A binder for this site had to cover a nonpolar, proline-rich loop and, beside it, a helix in which aromatic rings sit among charged side chains. The target was an Orn/Lys/Arg decarboxylase C-terminal domain-containing protein from Geomicrobium sp. JCM 19055, possibly just one domain of it, and the binder was a 121-residue nanobody. All structures and effects on binding described here were computed, not measured at the bench.

Target sequence: MVEHDVKLCSMEASVGEIIAENIVPYPPGIPLFIAGETIDAKRLRYLLEWVDHGGKLQNEEHVRNGQVLVRK

Starting nanobody: QVQLVESGGGLVQAGGSLRLSCAASGYKGEPIFFGWFRQAPGKEREGVAAMFERNGILLYADSVKGRFTISRDKGKNTVYLQMDSLKPEDTATYYCAALVYSEGGKIVLHWGQGTQVTVSS

Co-folded model of the target and the binder:
Amino acid sequence: MVEHDVKLCSMEASVGEIIAENIVPYPPGIPLFIAGETIDAKRLRYLLEWVDHGGKLQNEEHVRNGQVLVRK
Amino acid sequence: QVQLVESGGGLVQAGGSLRLSCAASGYKGEPIFFGWFRQAPGKEREGVAAMFERNGILLYADSVKGRFTISRDKGKNTVYLQMDSLKPEDTATYYCAALVYSEGGKIVLHWGQGTQVTVSS
Repeated sequence: MVEHDVKLCSMEASVGEIIAENIVPYPPGIPLFIAGETIDAKRLRYLLEWVDHGGKLQNEEHVRNGQVLVRK
Repeated sequence: QVQLVESGGGLVQAGGSLRLSCAASGYKGEPIFFGWFRQAPGKEREGVAAMFERNGILLYADSVKGRFTISRDKGKNTVYLQMDSLKPEDTATYYCAALVYSEGGKIVLHWGQGTQVTVSS
């Protein structure tokens, strides 16, 4: 099991970073991002739109503040 | 009013395939997503697959990745779930769902009545 150092990153500046948390829209309760994936522009744009329209996530800690947890 | 009507469920042996259909009508504009959910007796309803039309994003529950495929025929307003390599643990009632904007900007999830899928060993 390998643990990595993490940092908070502005969502709008996060393309190319490796996400360090799961992002799960609810509904449907299926992960949009899984920890360890590289953040791509297409899925990030969906996430931004989802949040802007009041969509719910299973984990909202950082996204509520416009941020995502990423690996350093 | 939004209507979703599932069909294609049935009894199939493990390793077999089924294709579920969902005839969708009555929504204004494009839905945020079309999805398939399932519920086995004594369990909570879970998301299986979702199609986010505007973004071109398809999501699958880990338990069905590589075996199930969601698709849509826009000309027939029909959403499909192709289920291959079926296992007894896929036995459930399968529901079609559509997430749409209501007047006032709130999102609303609409459900079909469900279709039974039973996978025997």

Numbering is sequential along each chain, with no antibody scheme applied. At the start, binder F33, F37, A50, F52, L99 and L109 gathered around the target's loop prolines, P27 and P28. CDR2 also lay along target helix residues K42, R43, Y46 and E49, while CDR3 reached W50 and H53. This design was the initial running best.

The first candidate, L59->Y in CDR2, underperformed in silico. The leucine had rested against target loop residues I30 and L32, whereas the tyrosine variant could not be placed reliably. A larger ring with a polar tip may have fitted this aliphatic patch poorly.

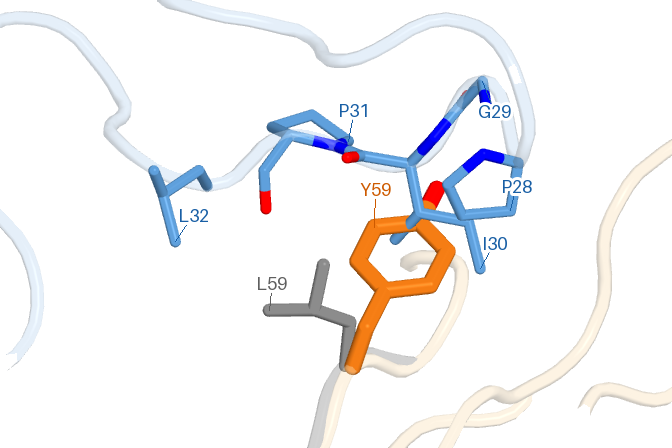
L59->Y, overlaid on the earlier design's pose, with the old side chain gray, the new one orange and target residues P28 to L32 blue. Only one of the repeated predictions is pictured each time, with dashes for its possible hydrogen bonds; some don't hold up in repeat predictions, and the text doesn't count them.

With N55->I in CDR2, predicted binding was essentially unchanged. Isoleucine still touched target Y46 but could not make the asparagine's hydrogen bond to E49, and binder I57 lost its contacts with target L32 and Y46. Added nonpolar surface perhaps offset these losses. The change was not kept.

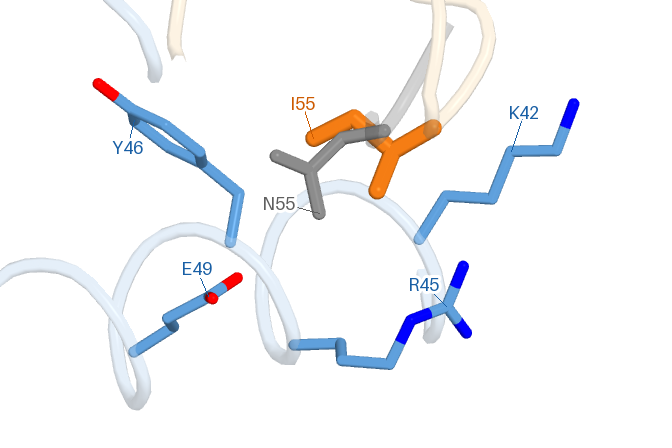
N55->I beside target K42, R45, Y46 and E49.

G56->Y, one position along, was predicted to be tolerated, and the running best stayed as it was. Glycine and tyrosine both made a backbone hydrogen bond with target K42, and the ring found no partner of its own.

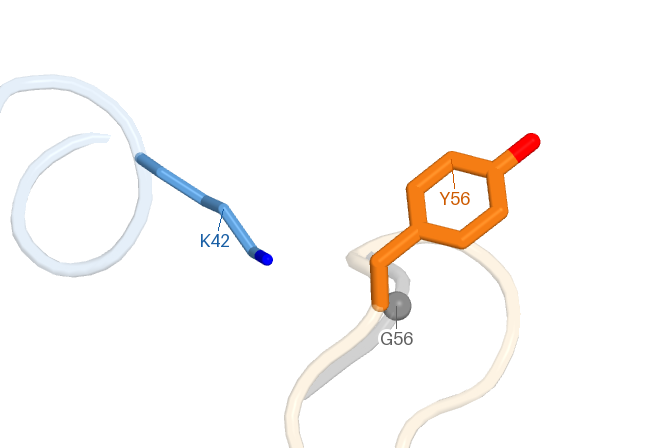
G56->Y with target K42.

A50->L in CDR2 was predicted to diminish binding. The alanine's methyl group had sat against target P28, and with leucine no dependable binding arrangement emerged. There was probably too little room beside the proline for a larger side chain.

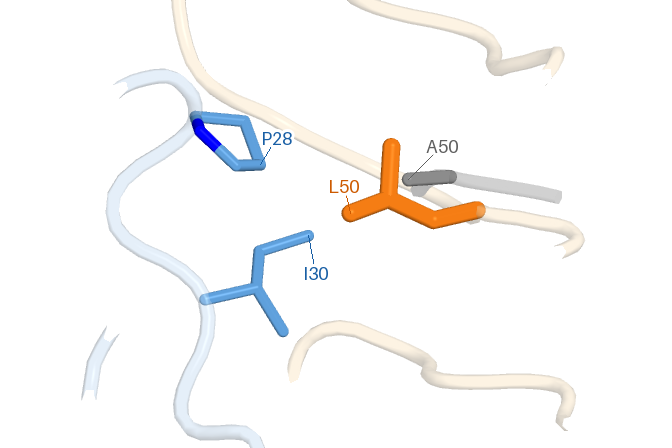
A50->L near target P28 and I30.

G56->L performed on a par with the running best in silico. The backbone hydrogen bond with target K42 persisted, and the aliphatic side chain added no contact.

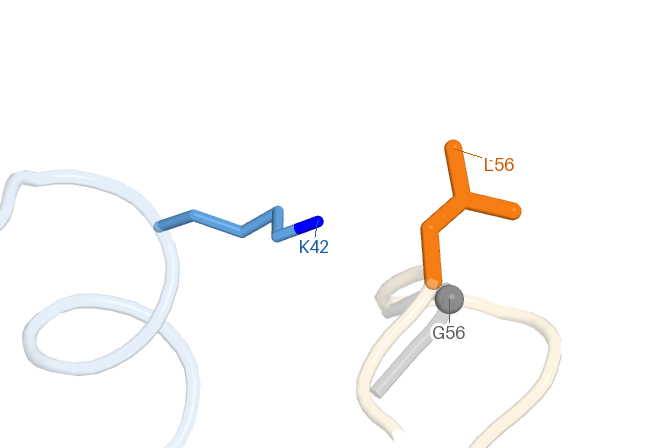
G56->L with target K42.

G56->R left predicted binding about the same. Even with a positive charge near target K42, the backbone bond held, suggesting that this interaction depended little on the side chain. Glycine was retained.

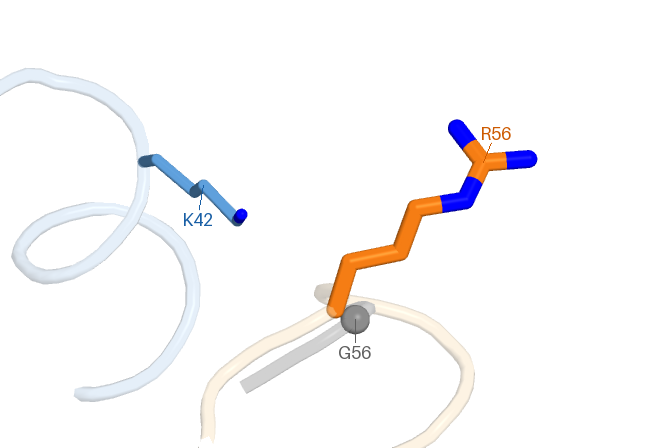
G56->R with target K42.

N55->Y was predicted to boost binding greatly. Asparagine had touched target Y46 and hydrogen-bonded to E49. Tyrosine did both and also lay against R45 and E49, while binder I107 in CDR3 gained a contact with target W50. Unlike isoleucine, tyrosine offers a broad face together with a hydrogen-bond donor, which plausibly suited this partly aromatic, partly charged helix. The candidate became the running best.

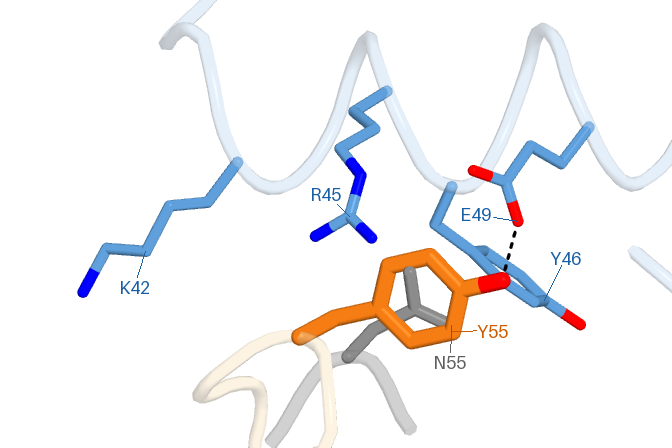
N55->Y beside target K42, R45, Y46 and E49.

Predicted binding was sharply reduced by L99->N in CDR3. Leucine had spanned target P27 and W50, linking loop and helix, but asparagine only grazed them. Binder F52 also left target P28. New contacts from binder F37 to target P27 and from binder Y101 to target E49 did not compensate, probably because a polar amide was a poor filler between two nonpolar rings.

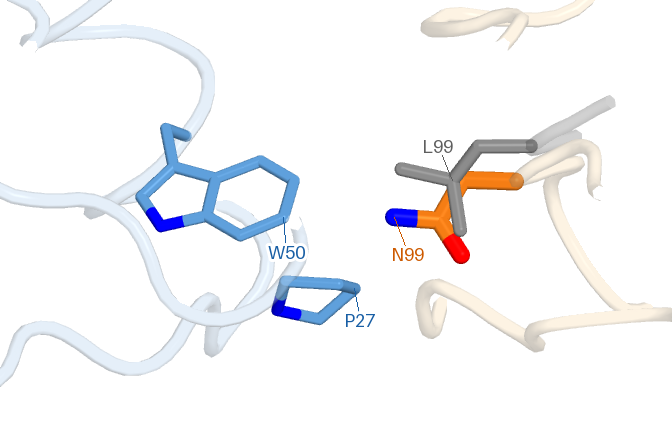
L99->N with target P27 and W50.

L99->T underperformed in silico, though less severely. Threonine made no lasting contact with the target, and binder F37, Y101 and F52 showed the same gains and loss as with asparagine. Both results suggested a need for leucine's nonpolar bulk, and L99 stayed.

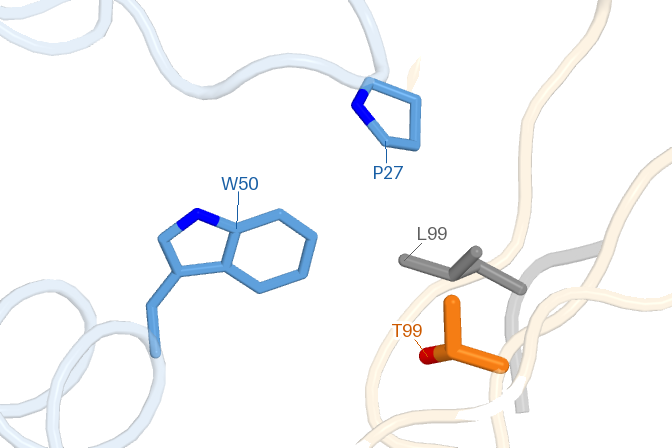
L99->T with target P27 and W50.

F33->Y in CDR1 was predicted to be highly damaging. The ring still met target P27 and P28, but binder F52 lost P28 and binder L99 lost P27. The added hydroxyl may have been costly to bury, or may have disturbed the neighbours clustered around the prolines.

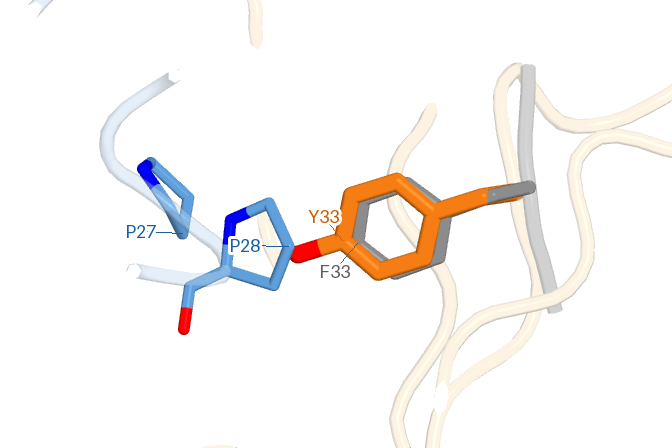
F33->Y with target P27 and P28.

I32->H, also in CDR1, reduced predicted binding. In the running best, isoleucine touched target Y46. Histidine reached both Y46 and W50, but binder L99 came away from target P27. The more polar ring seemingly gained its helix contact at the expense of packing on the loop.

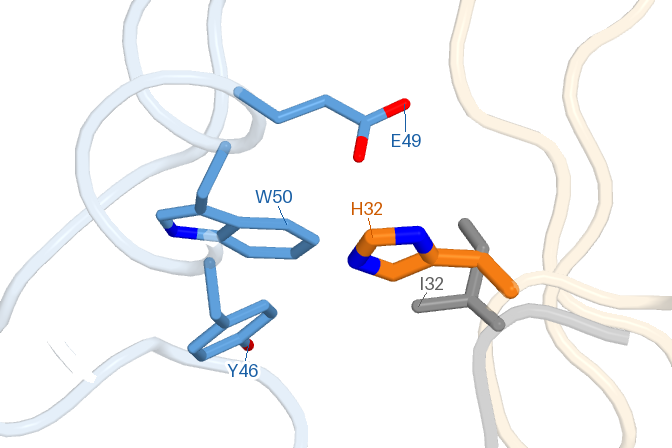
I32->H near target Y46, E49 and W50.

The CDR1 charge reversal E30->R made no appreciable difference to predicted binding and was not adopted. Neither side chain engaged the target consistently, which likely explained the indifference.

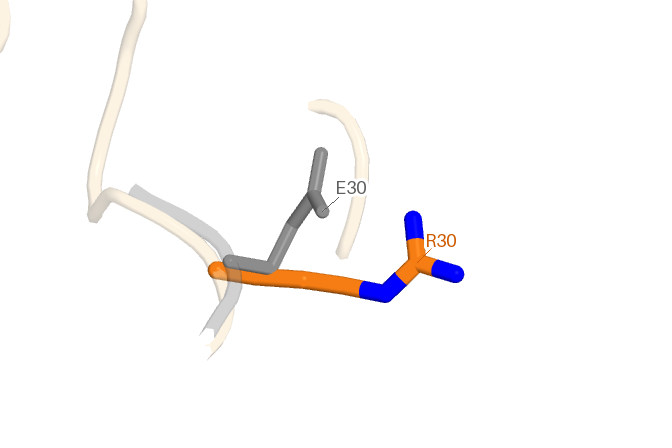
E30->R, with no target residue near enough to draw.

The F33->I candidate underperformed by a wide margin in silico. Isoleucine gave up both target prolines, P27 and P28, and touched W50 instead. Flat aromatic faces stack well on proline rings, so this result and the tyrosine one together suggested a preference for an aromatic ring without a polar tip.

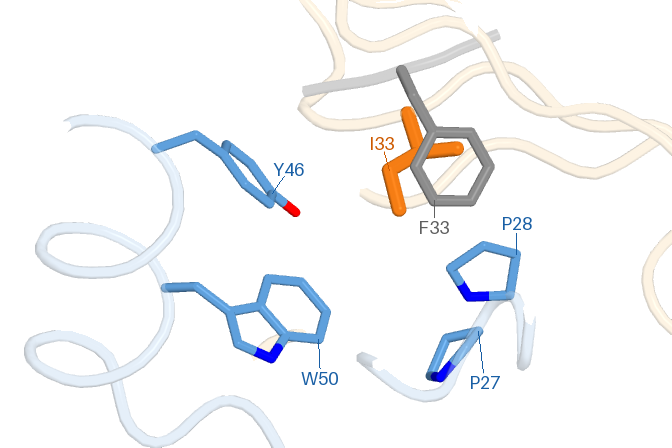
F33->I among target P27, P28, Y46 and W50.

F52->I in CDR2 was predicted to be advantageous. Phenylalanine had contacted target P28 and Y46, whereas isoleucine kept only Y46, and binder Y101 gained a hydrogen bond to target E49. The smaller side chain may have let the surfaces settle together more easily. The new bond was an incomplete explanation, since it had also appeared in both L99 variants. This candidate, carrying Y55 and I52, became the running best.

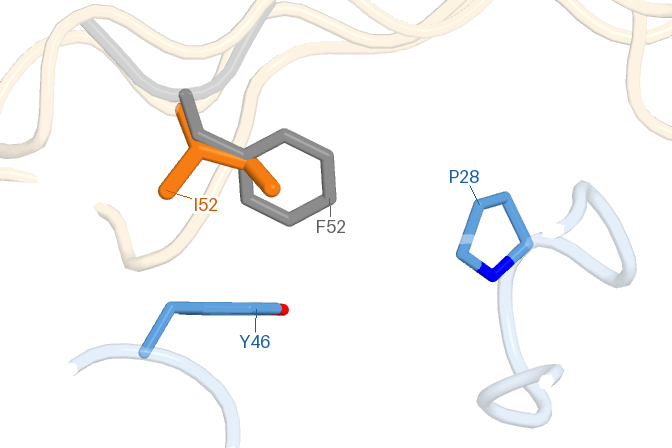
F52->I with target P28 and Y46.

I32->Y was predicted to diminish binding. Where isoleucine had touched only target Y46, tyrosine lay against Y46, E49 and W50 and hydrogen-bonded to H53 and the backbone of E49. These richer contacts did not explain the outcome, although histidine too had added contact here and fared worse.

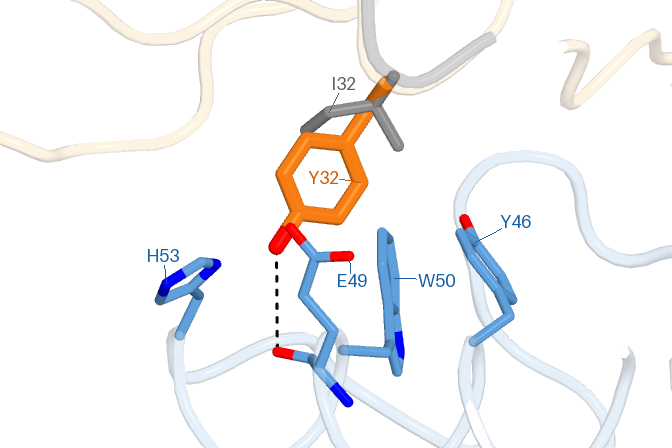
I32->Y among target Y46, E49, W50 and H53.

Predicted binding was about unchanged with G56->D. In the running best, glycine no longer held a stable contact with the target. Aspartate restored the backbone hydrogen bond with target K42 and added a salt bridge to it. Such pairs often barely repay the cost of shedding water, which may have applied here. The change was not carried forward.

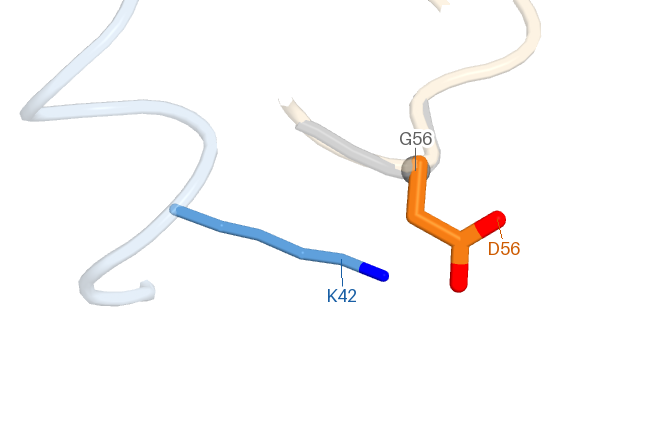
G56->D with target K42.

E30->R, now tried alongside I52, was again predicted to be tolerated without benefit. Glutamate and arginine both lacked a persistent partner on the target, and E30 remained.

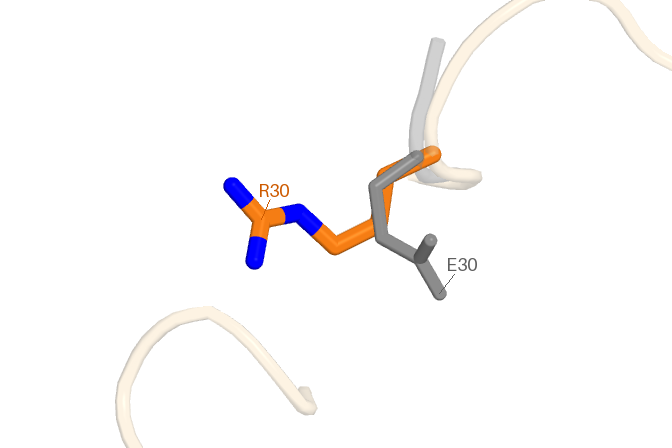
E30->R, with no target residue within drawing range.

I52->Y underperformed the running best in silico. Tyrosine preserved the contact with target Y46, but target E49 lost both its salt bridge with binder R54 and its hydrogen bond with binder Y101. That hydrogen bond had also been absent just before isoleucine replaced phenylalanine, so a bulky ring here may have hindered the fit against the helix.

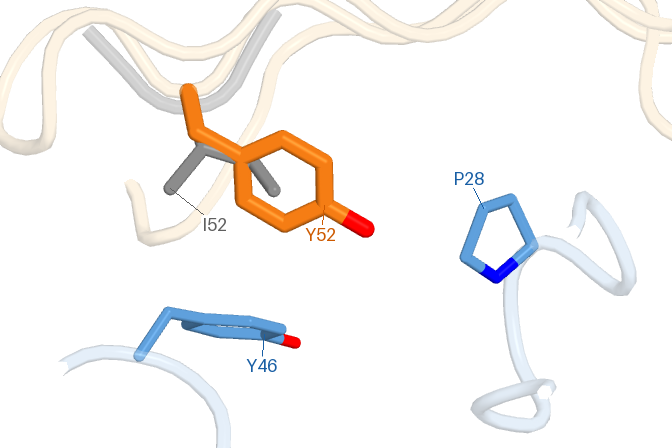
I52->Y with target P28 and Y46.

The best design overall carried two changes, N55->Y and F52->I. It far outperformed the starting nanobody in silico, and its interface was predicted with confidence.

Final nanobody: QVQLVESGGGLVQAGGSLRLSCAASGYKGEPIFFGWFRQAPGKEREGVAAMIERYGILLYADSVKGRFTISRDKGKNTVYLQMDSLKPEDTATYYCAALVYSEGGKIVLHWGQGTQVTVSS

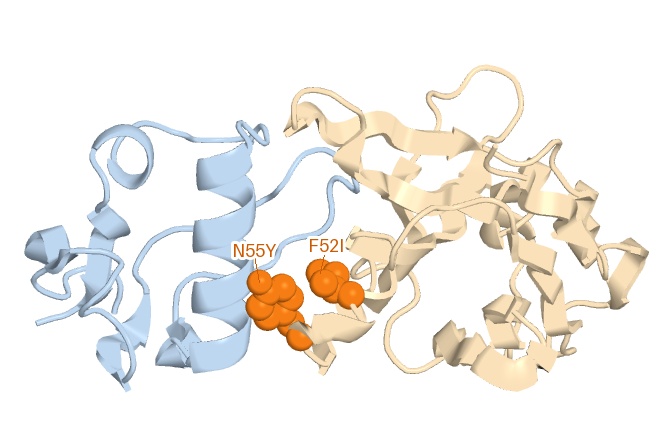
The whole final complex, with the target pale blue, the binder pale orange and the changed side chains I52 and Y55 as orange spheres.

At the target's loop, the predictions favored a close, nonpolar fit. Binder F33, F37, A50, L99 and L109 surrounded target P27 and P28, and binder L59 covered target I30 and L32. Among the side chains tried, the preferences were phenylalanine at 33, a small residue at 50 and leucine at 59 and 99. On the helix, they favored isoleucines at binder 32 and 52 against target Y46, and a tyrosine at 55 that could both pack and donate a hydrogen bond. Binder R54, Y55 and Y101 converged on target E49, with binder I57 and I107 adding nonpolar contact, though of these only position 55 was varied.

The changes to avoid, by the same predictions, were polar residues at binder 99, an added hydroxyl or loss of the ring at 33, extra bulk at 50 or 59, and aromatic rings at 32 or 52. Positions 30 and 56 accepted every substitution tried without gain, and extra contacts alone did not ensure better predicted binding.